Shaping a nanobody against a Cellulomonas anti-sigma factor antagonist

The nanobody in this design run covers a mostly helical surface of an anti-sigma factor antagonist from Cellulomonas, where aromatic and aliphatic side chains lie among serines and charged residues. Every structure here is a prediction, and every statement about binding is inferred from those structures without any measurement.

The target sequence is: MTAQRTTSFTQAVHDRAVVVHAHGELDVSGAPAFRQALQDAVAAGRPQVVVDLAEVTFLDSAGLSVVFGAQRMLPVSQSMVLANVPERMRRMLRLAAVESVVEVHGPGDPQPWLDGS

The starting nanobody is: QVQLVESGGGSVQAGGSLRLSCAASGKTSSINVFGWFRQAPGKEREGVAALITLFDYPYYADSVKGRFTVSLDNAKNTVYLQMNSLKPEDTALYYCAARDVDSESRRGFSKFDYWGQGTQVTVSA

The two are predicted to dock like this:
Amino acid sequence: MTAQRTTSFTQAVHDRAVVVHAHGELDVSGAPAFRQALQDAVAAGRPQVVVDLAEVTFLDSAGLSVVFGAQRMLPVSQSMVLANVPERMRRMLRLAAVESVVEVHGPGDPQPWLDGS
Amino acid sequence: QVQLVESGGGSVQAGGSLRLSCAASGKTSSINVFGWFRQAPGKEREGVAALITLFDYPYYADSVKGRFTVSLDNAKNTVYLQMNSLKPEDTALYYCAARDVDSESRRGFSKFDYWGQGTQVTVSA
Repeated sequence: MTAQRTTSFTQAVHDRAVVVHAHGELDVSGAPAFRQALQDAVAAGRPQVVVDLAEVTFLDSAGLSVVFGAQRMLPVSQSMVLANVPERMRRMLRLAAVESVVEVHGPGDPQPWLDGS
Repeated sequence: QVQLVESGGGSVQAGGSLRLSCAASGKTSSINVFGWFRQAPGKEREGVAALITLFDYPYYADSVKGRFTVSLDNAKNTVYLQMNSLKPEDTALYYCAARDVDSESRRGFSKFDYWGQGTQVTVSA
């Protein structure tokens, strides 16, 4: 039996942001854990919720639905950022109009949300 | 390269319903967002609803949430705005708009590449 690759999430809390480090596949199987990770990040109460996609290997409509759902439920005092978005995902994010509702950054872009941790 | 033609406007009494249609033609396969806007006399144009086409995912202005529904019929390339429980404050010229996936992205749903001519909705008390 081949070991099943699992989606995982870790959280880093900073002064003005909570960073959710996503790993693996953000699809139907990973969606419940992703949703929980974003709920926990929102509950930490920082102005920004940052979703770090550097180690994400696959993202589809199920994963994007989690992002849209979390953004829709954000308190007015918070905003959402997708960080370290791999280039291979940029076209799908553009087709889904993600930049209309969340800030999107590529690898190597400035990360001002880490200042003043 | 994309033309948008609205229809379905008219006059109705408060509490009534109307359904607006927006027929899209031309190179519609690259459209990633449709929007509905309105402009009342003497006011700035405001967004009413937006629909992300890839996932059929809607956004609404707070003033219309729960009363208006945006939808897309892909086979007809037609976007609808179902307006229920209409109020006199909903009186405006309503515009359909579309955004090309290749246009410069912006936060929010305020910038669109293609616009219809508008259809008048009048709600009497």

Residues are numbered sequentially along each chain, without an antibody numbering scheme. At the start, the binder's CDR2 lies against a hydrophobic patch around the target's Phe68, with binder Ile52, Phe55 and Tyr57 all touching that ring. In CDR1, Asn32 hydrogen bonds to the backbone of target Arg94, while CDR3 reaches target Ser100 through Arg99 and Gly108. Each step applies substitutions to the parent, the best design so far, and is compared with it. All substitutions are in the binder.

The first step, Tyr59Ile in CDR2, ranks better and becomes the parent. Isoleucine rests on target Val101 as tyrosine did. Nearby, binder Tyr57 gains contact with that valine and Phe55 with target Ser65, while CDR3 gives up Asp102's salt bridge to target Arg91 and Phe109's packing. The smaller side chain may let CDR2 settle differently in this parent.

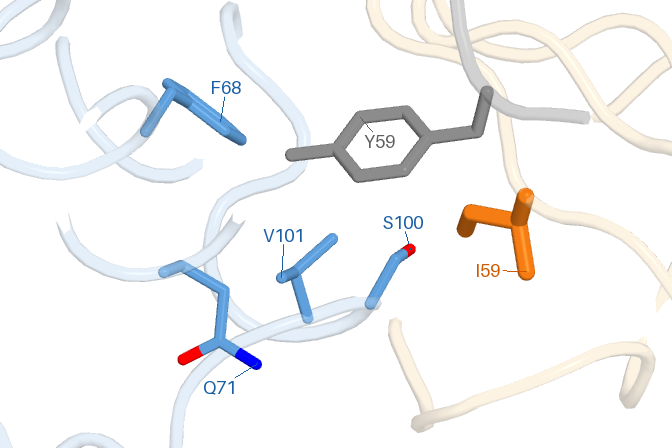
Tyr59Ile near target Phe68, Gln71, Ser100 and Val101, with the old side chain gray, the new one orange and target residues blue. Dashes in these pictures mark polar contacts in a single prediction; the description keeps to bonds found in a majority of the models.

Val33Glu, Asp56Gly and Pro58Ala together rank far worse. In the parent, Val33 of CDR1 grazes target Ala97 and Ser100, and the two CDR2 residues graze target Arg72. The variant cannot be placed reliably on the target. A charge beside Ala97 or a looser CDR2 could be responsible, but the effects cannot be separated.

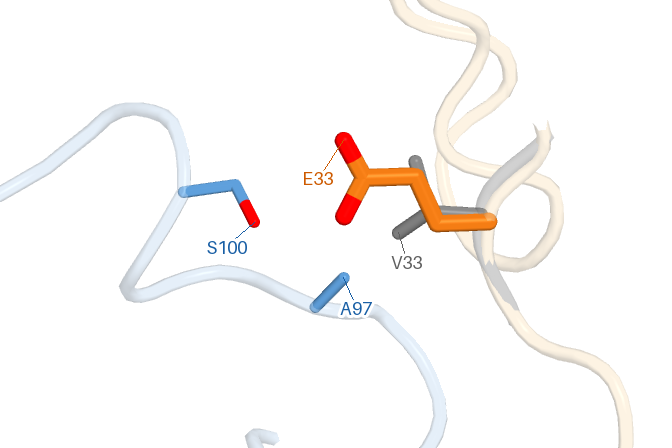
Val33Glu, laid onto the parent's pose, beside target Ala97 and Ser100.

With Ile52Val in CDR2, predicted binding is about the same, and the parent stays. Valine keeps isoleucine's contacts with target Phe68 and Val101 but no longer packs against Ala97. Binder Asn32 picks up Ala97 and a hydrogen bond to the backbone of target Leu95, while Phe55, Ile59 and Gly108 lose some contact. A slightly smaller hydrophobic residue seems tolerable here.

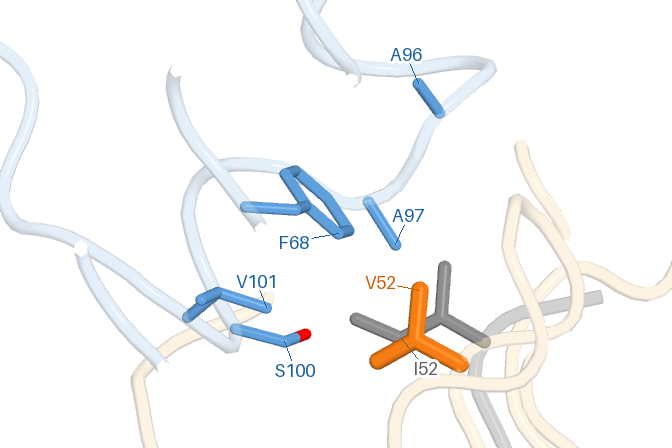
Ile52Val among target Phe68, Ala96, Ala97, Ser100 and Val101.

Pairing Asn32Gln in CDR1 with Ser105Asp in CDR3 makes predicted binding weaker, and no dependable complex emerges. Glutamine may be too long to reproduce Asn32's hydrogen bond to the backbone of target Arg94. Aspartate, meanwhile, brings a negative charge to where serine brushed target Glu99 and Ser100. Either could cause the decline.

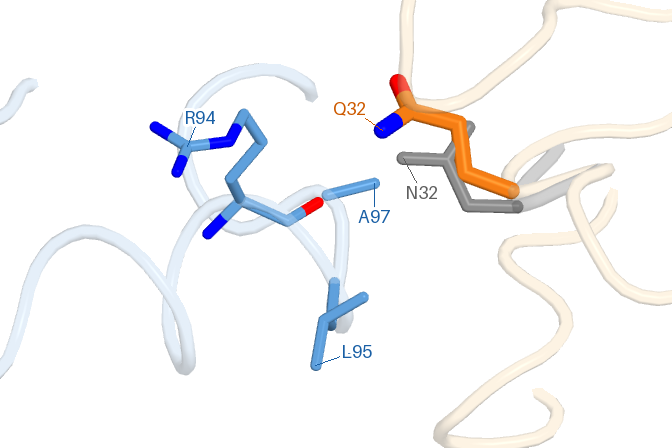
Asn32Gln, laid onto the parent's pose, near target Arg94, Leu95 and Ala97.

Ile52Asn, on its own, ranks far worse. Isoleucine sat against target Phe68, Ala97 and Val101, and with asparagine the binder's position becomes uncertain. Since valine was tolerated, polarity is the likely problem: an amide gives up its hydrogen bonds to water and finds no replacements among these nonpolar side chains.

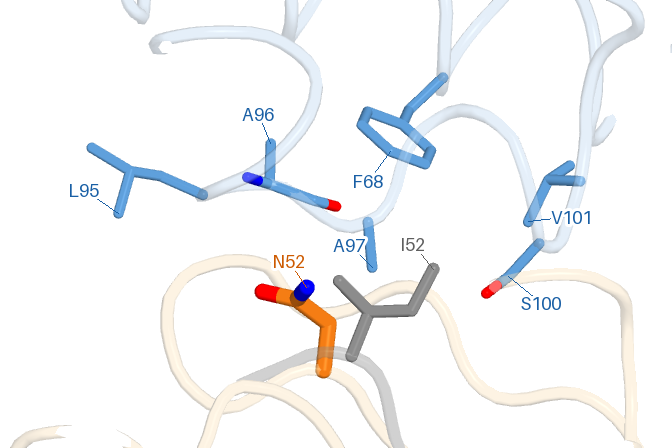
Ile52Asn, laid onto the parent's pose, among target Phe68, Leu95, Ala96, Ala97, Ser100 and Val101.

The next step combines Phe34Leu in CDR1 with Asp102Asn and Ser103Gly in CDR3. Predicted binding is stronger, and all three are carried forward. None of these positions touches the target consistently, before or after. Elsewhere, binder Asn32 now packs against target Ala97, and Ser105 hydrogen bonds to target Glu99. The benefit is presumably indirect, perhaps through loop shape, and no single substitution can claim it.

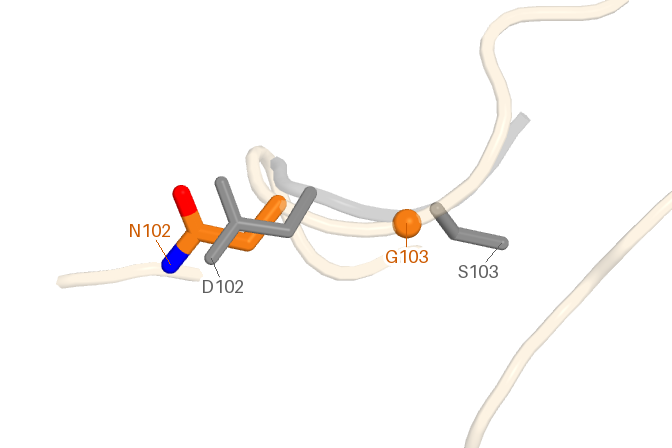
Ser103Gly and Asp102Asn, with no target residue close enough to be drawn.

Changing CDR3 with Arg99Lys, Arg106Lys and Gly108Leu gives much weaker predicted binding. Arg99's hydrogen bond to target Ser100 fades to a glancing contact with lysine. Leu108 leans on that serine but lacks glycine's backbone-to-backbone hydrogen bond, and position 106 stays marginally in touch with target Glu99. Losing the hydrogen bonds to Ser100 is a plausible cause, even though both lysines preserve the charge.

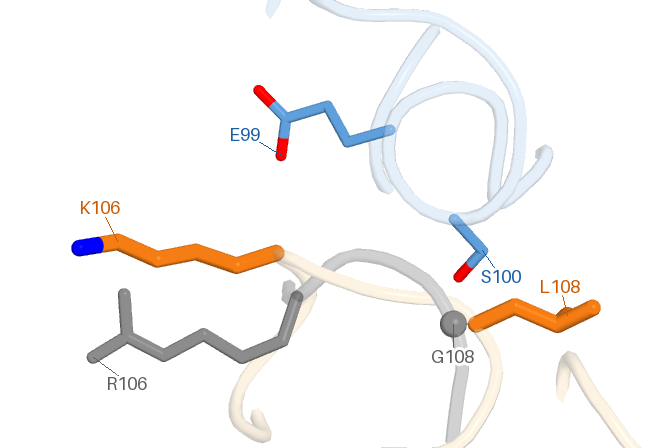
Gly108Leu and Arg106Lys beside target Glu99 and Ser100.

Gly108Glu leaves the ranking essentially unchanged and is not kept. Glutamate retains the backbone hydrogen bond to target Ser100, and the only loss is binder Leu54's packing against target Ala96. Position 108 can evidently carry a side chain, at least one that leaves this bond in place.

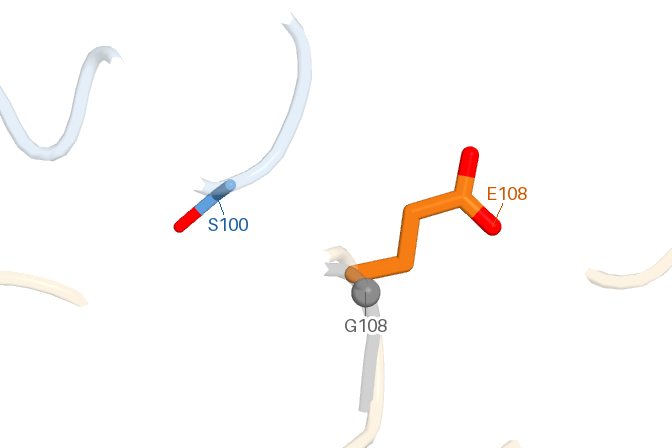
Gly108Glu next to target Ser100.

Val101Ala with Ser105Pro, both in CDR3, ranks better and supplies the new parent. Binder Val101 lay against target Arg94 and Leu95, whereas alanine keeps only Leu95. Proline still packs on target Glu99 but cannot make serine's hydrogen bond, and binder Leu54 eases off target Ala96. These losses do not explain the gain. Proline may stiffen the loop in a useful shape, though neither change is tested alone.

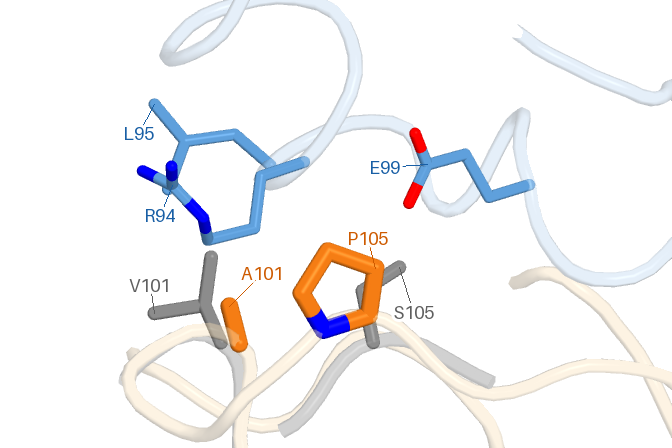
Val101Ala and Ser105Pro near target Arg94, Leu95 and Glu99.

Predicted binding becomes far weaker with Tyr57Met in CDR2 and Pro105Thr in CDR3. Tyr57 spanned target Phe68, Gln71, Arg72 and Val101; methionine keeps the others but loses Val101. Threonine touches target Glu99 as proline did. A flexible chain may cover this patch less well than a broad ring, or the loop may miss proline's rigidity.

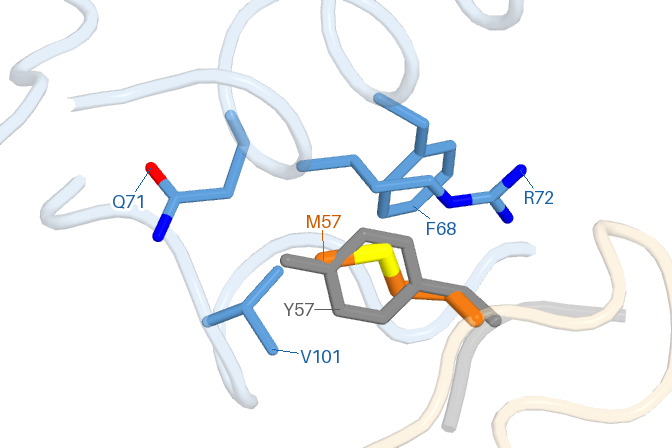
Tyr57Met against target Phe68, Gln71, Arg72 and Val101.

Ile52Asn returns alongside Arg99His, and the pair ranks far worse. The parent's Ile52 packs into the patch at target Phe68 and its Arg99 hydrogen bonds to target Ser100, but the variant finds no convincing placement. Asparagine alone already caused a large drop, so this says little about histidine.

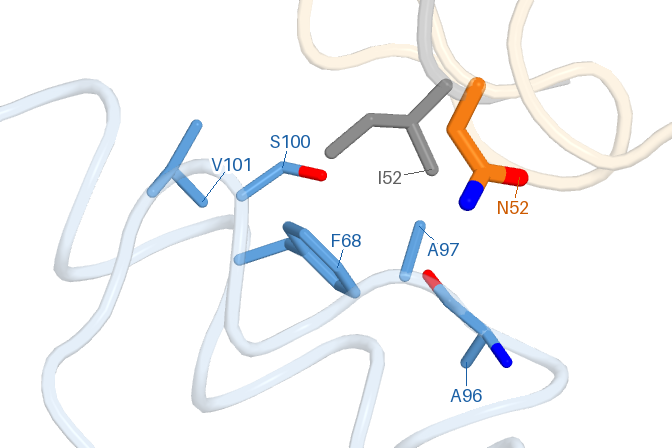
Ile52Asn, laid onto the parent's pose, with target Phe68, Ala96, Ala97, Ser100 and Val101.

A single CDR3 substitution, Arg106Tyr, makes predicted binding much weaker. In this parent, the backbone of residue 106 hydrogen bonds to target Ser100, and it still does with tyrosine, so the contacts offer no explanation. Arginine might contribute by supporting the loop or by offering positive charge near target Glu99.

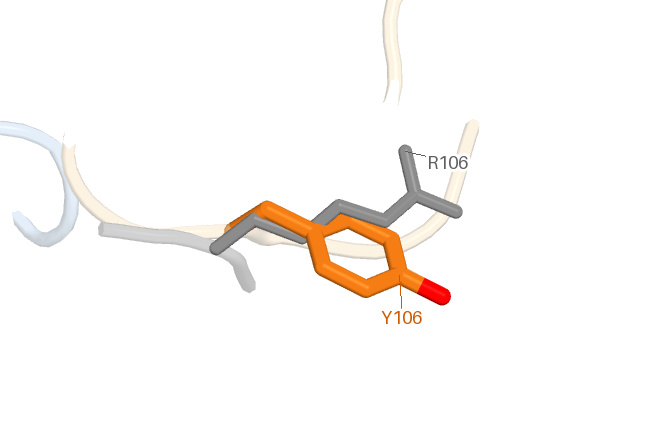
Arg106Tyr, with no target residue near enough to be drawn.

Tyr57Lys together with Arg106Tyr also ranks far below the parent, and the complex is too uncertain to assign contacts. Lysine replaces the ring that covered target Phe68 and Val101 and puts a positive charge near target Arg72. That looks unfavorable, but Arg106Tyr is damaging enough alone to account for the ranking.

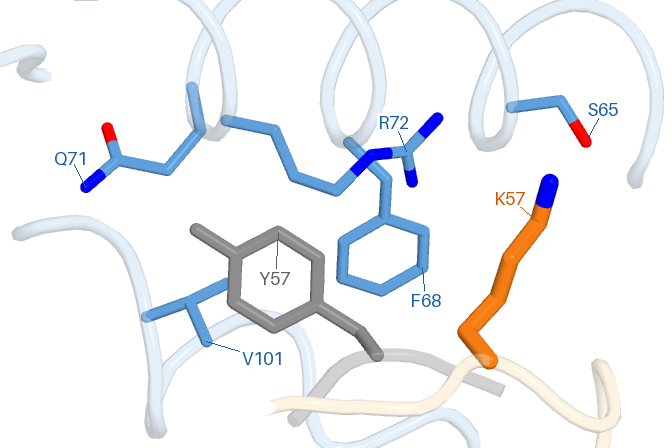
Tyr57Lys near target Ser65, Phe68, Gln71, Arg72 and Val101.

Val33Trp in CDR1 and Leu54Tyr in CDR2 give far weaker predicted binding. Val33 only skimmed target Ala97 and Ser100, as Leu54 did target Leu95 and Ala96. With both enlarged, the binder has no well-defined position. Light contact need not mean spare room, and either ring may crowd the interface.

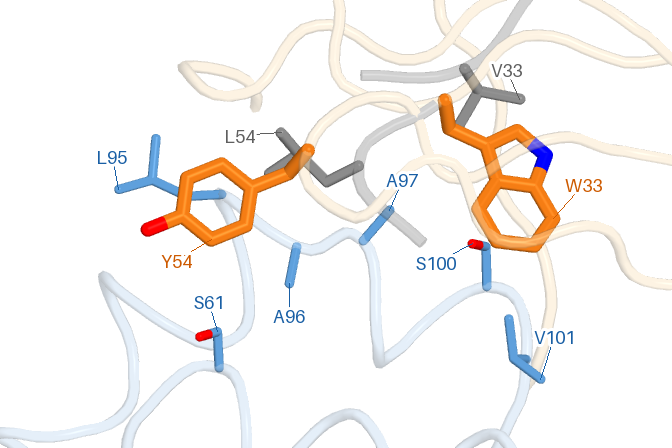
Val33Trp and Leu54Tyr, laid onto the parent's pose, near target Ser61, Leu95, Ala96, Ala97, Ser100 and Val101.

The CDR3 pair Pro105His and Arg107Asn ranks worse. Histidine does not maintain proline's packing on target Glu99. Arg107 lightly touched target Glu99, Ser100 and Glu103, and asparagine reaches only Glu99 and Ser100. The cost may come from the lost packing or from removing a positive charge beside the glutamates.

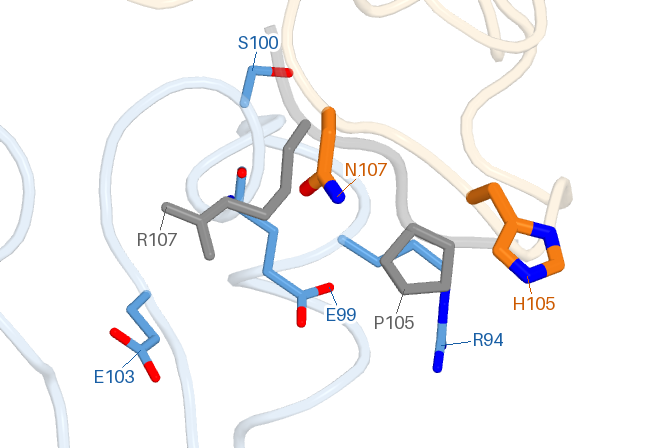
Arg107Asn and Pro105His near target Arg94, Glu99, Ser100 and Glu103.

Ile59Tyr in CDR2, joined by Lys111Gly in CDR3, makes predicted binding stronger, and both are kept. The restored tyrosine covers target Ser100 as well as the Val101 that isoleucine touched. Position 111 has no consistent target contact in either form. Since isoleucine beat tyrosine earlier, either the preference at 59 depends on the remodeled CDR3, or Gly111 supplies the gain indirectly.

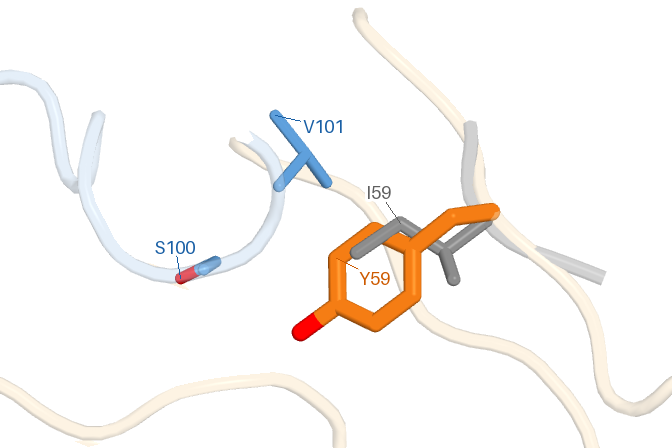
Ile59Tyr beside target Ser100 and Val101.

This design is the best overall and ranks far better than the start, with a confidently predicted interface. It carries Phe34Leu, Val101Ala, Asp102Asn, Ser103Gly, Ser105Pro and Lys111Gly, with position 59 back at tyrosine.

Its sequence is: QVQLVESGGGSVQAGGSLRLSCAASGKTSSINVLGWFRQAPGKEREGVAALITLFDYPYYADSVKGRFTVSLDNAKNTVYLQMNSLKPEDTALYYCAARDANGEPRRGFSGFDYWGQGTQVTVSA

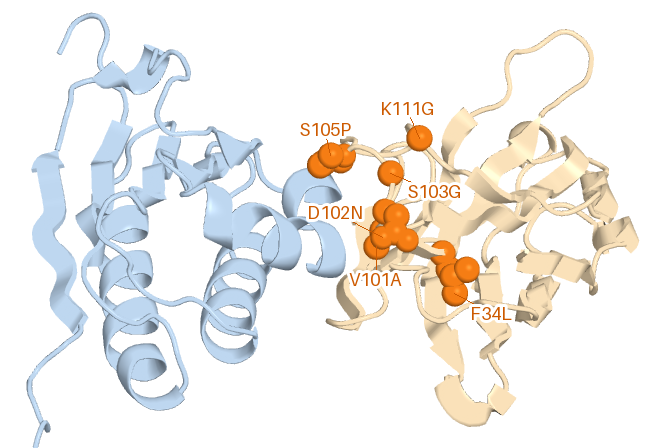
The final complex, with the target pale blue, the binder pale orange and side chains that differ from the start as orange spheres.

For this target, the predictions favor hydrophobic CDR2 residues over the patch around target Phe68 and Val101. Binder position 52 suits isoleucine or valine, and position 59 can take isoleucine or tyrosine. The best design keeps aromatic rings at 55 and 57, although Phe55 is never varied and Tyr57 never alone.

Around that patch, the favored arrangement has binder Asn32 hydrogen bonding to the backbone of target Arg94, and both Arg99 and the backbone of 108 bonding to target Ser100. A small Ala101 against target Leu95 and Pro105 against target Glu99 are favored as a pair, and arginine is worth keeping at 106. The clearest things to avoid are polar asparagine at 52 and tyrosine at 106. Combined substitutions also argue, less firmly, against charge at 33, bulk at 33 and 54, and changes that disturb the hydrogen bonds to Ser100.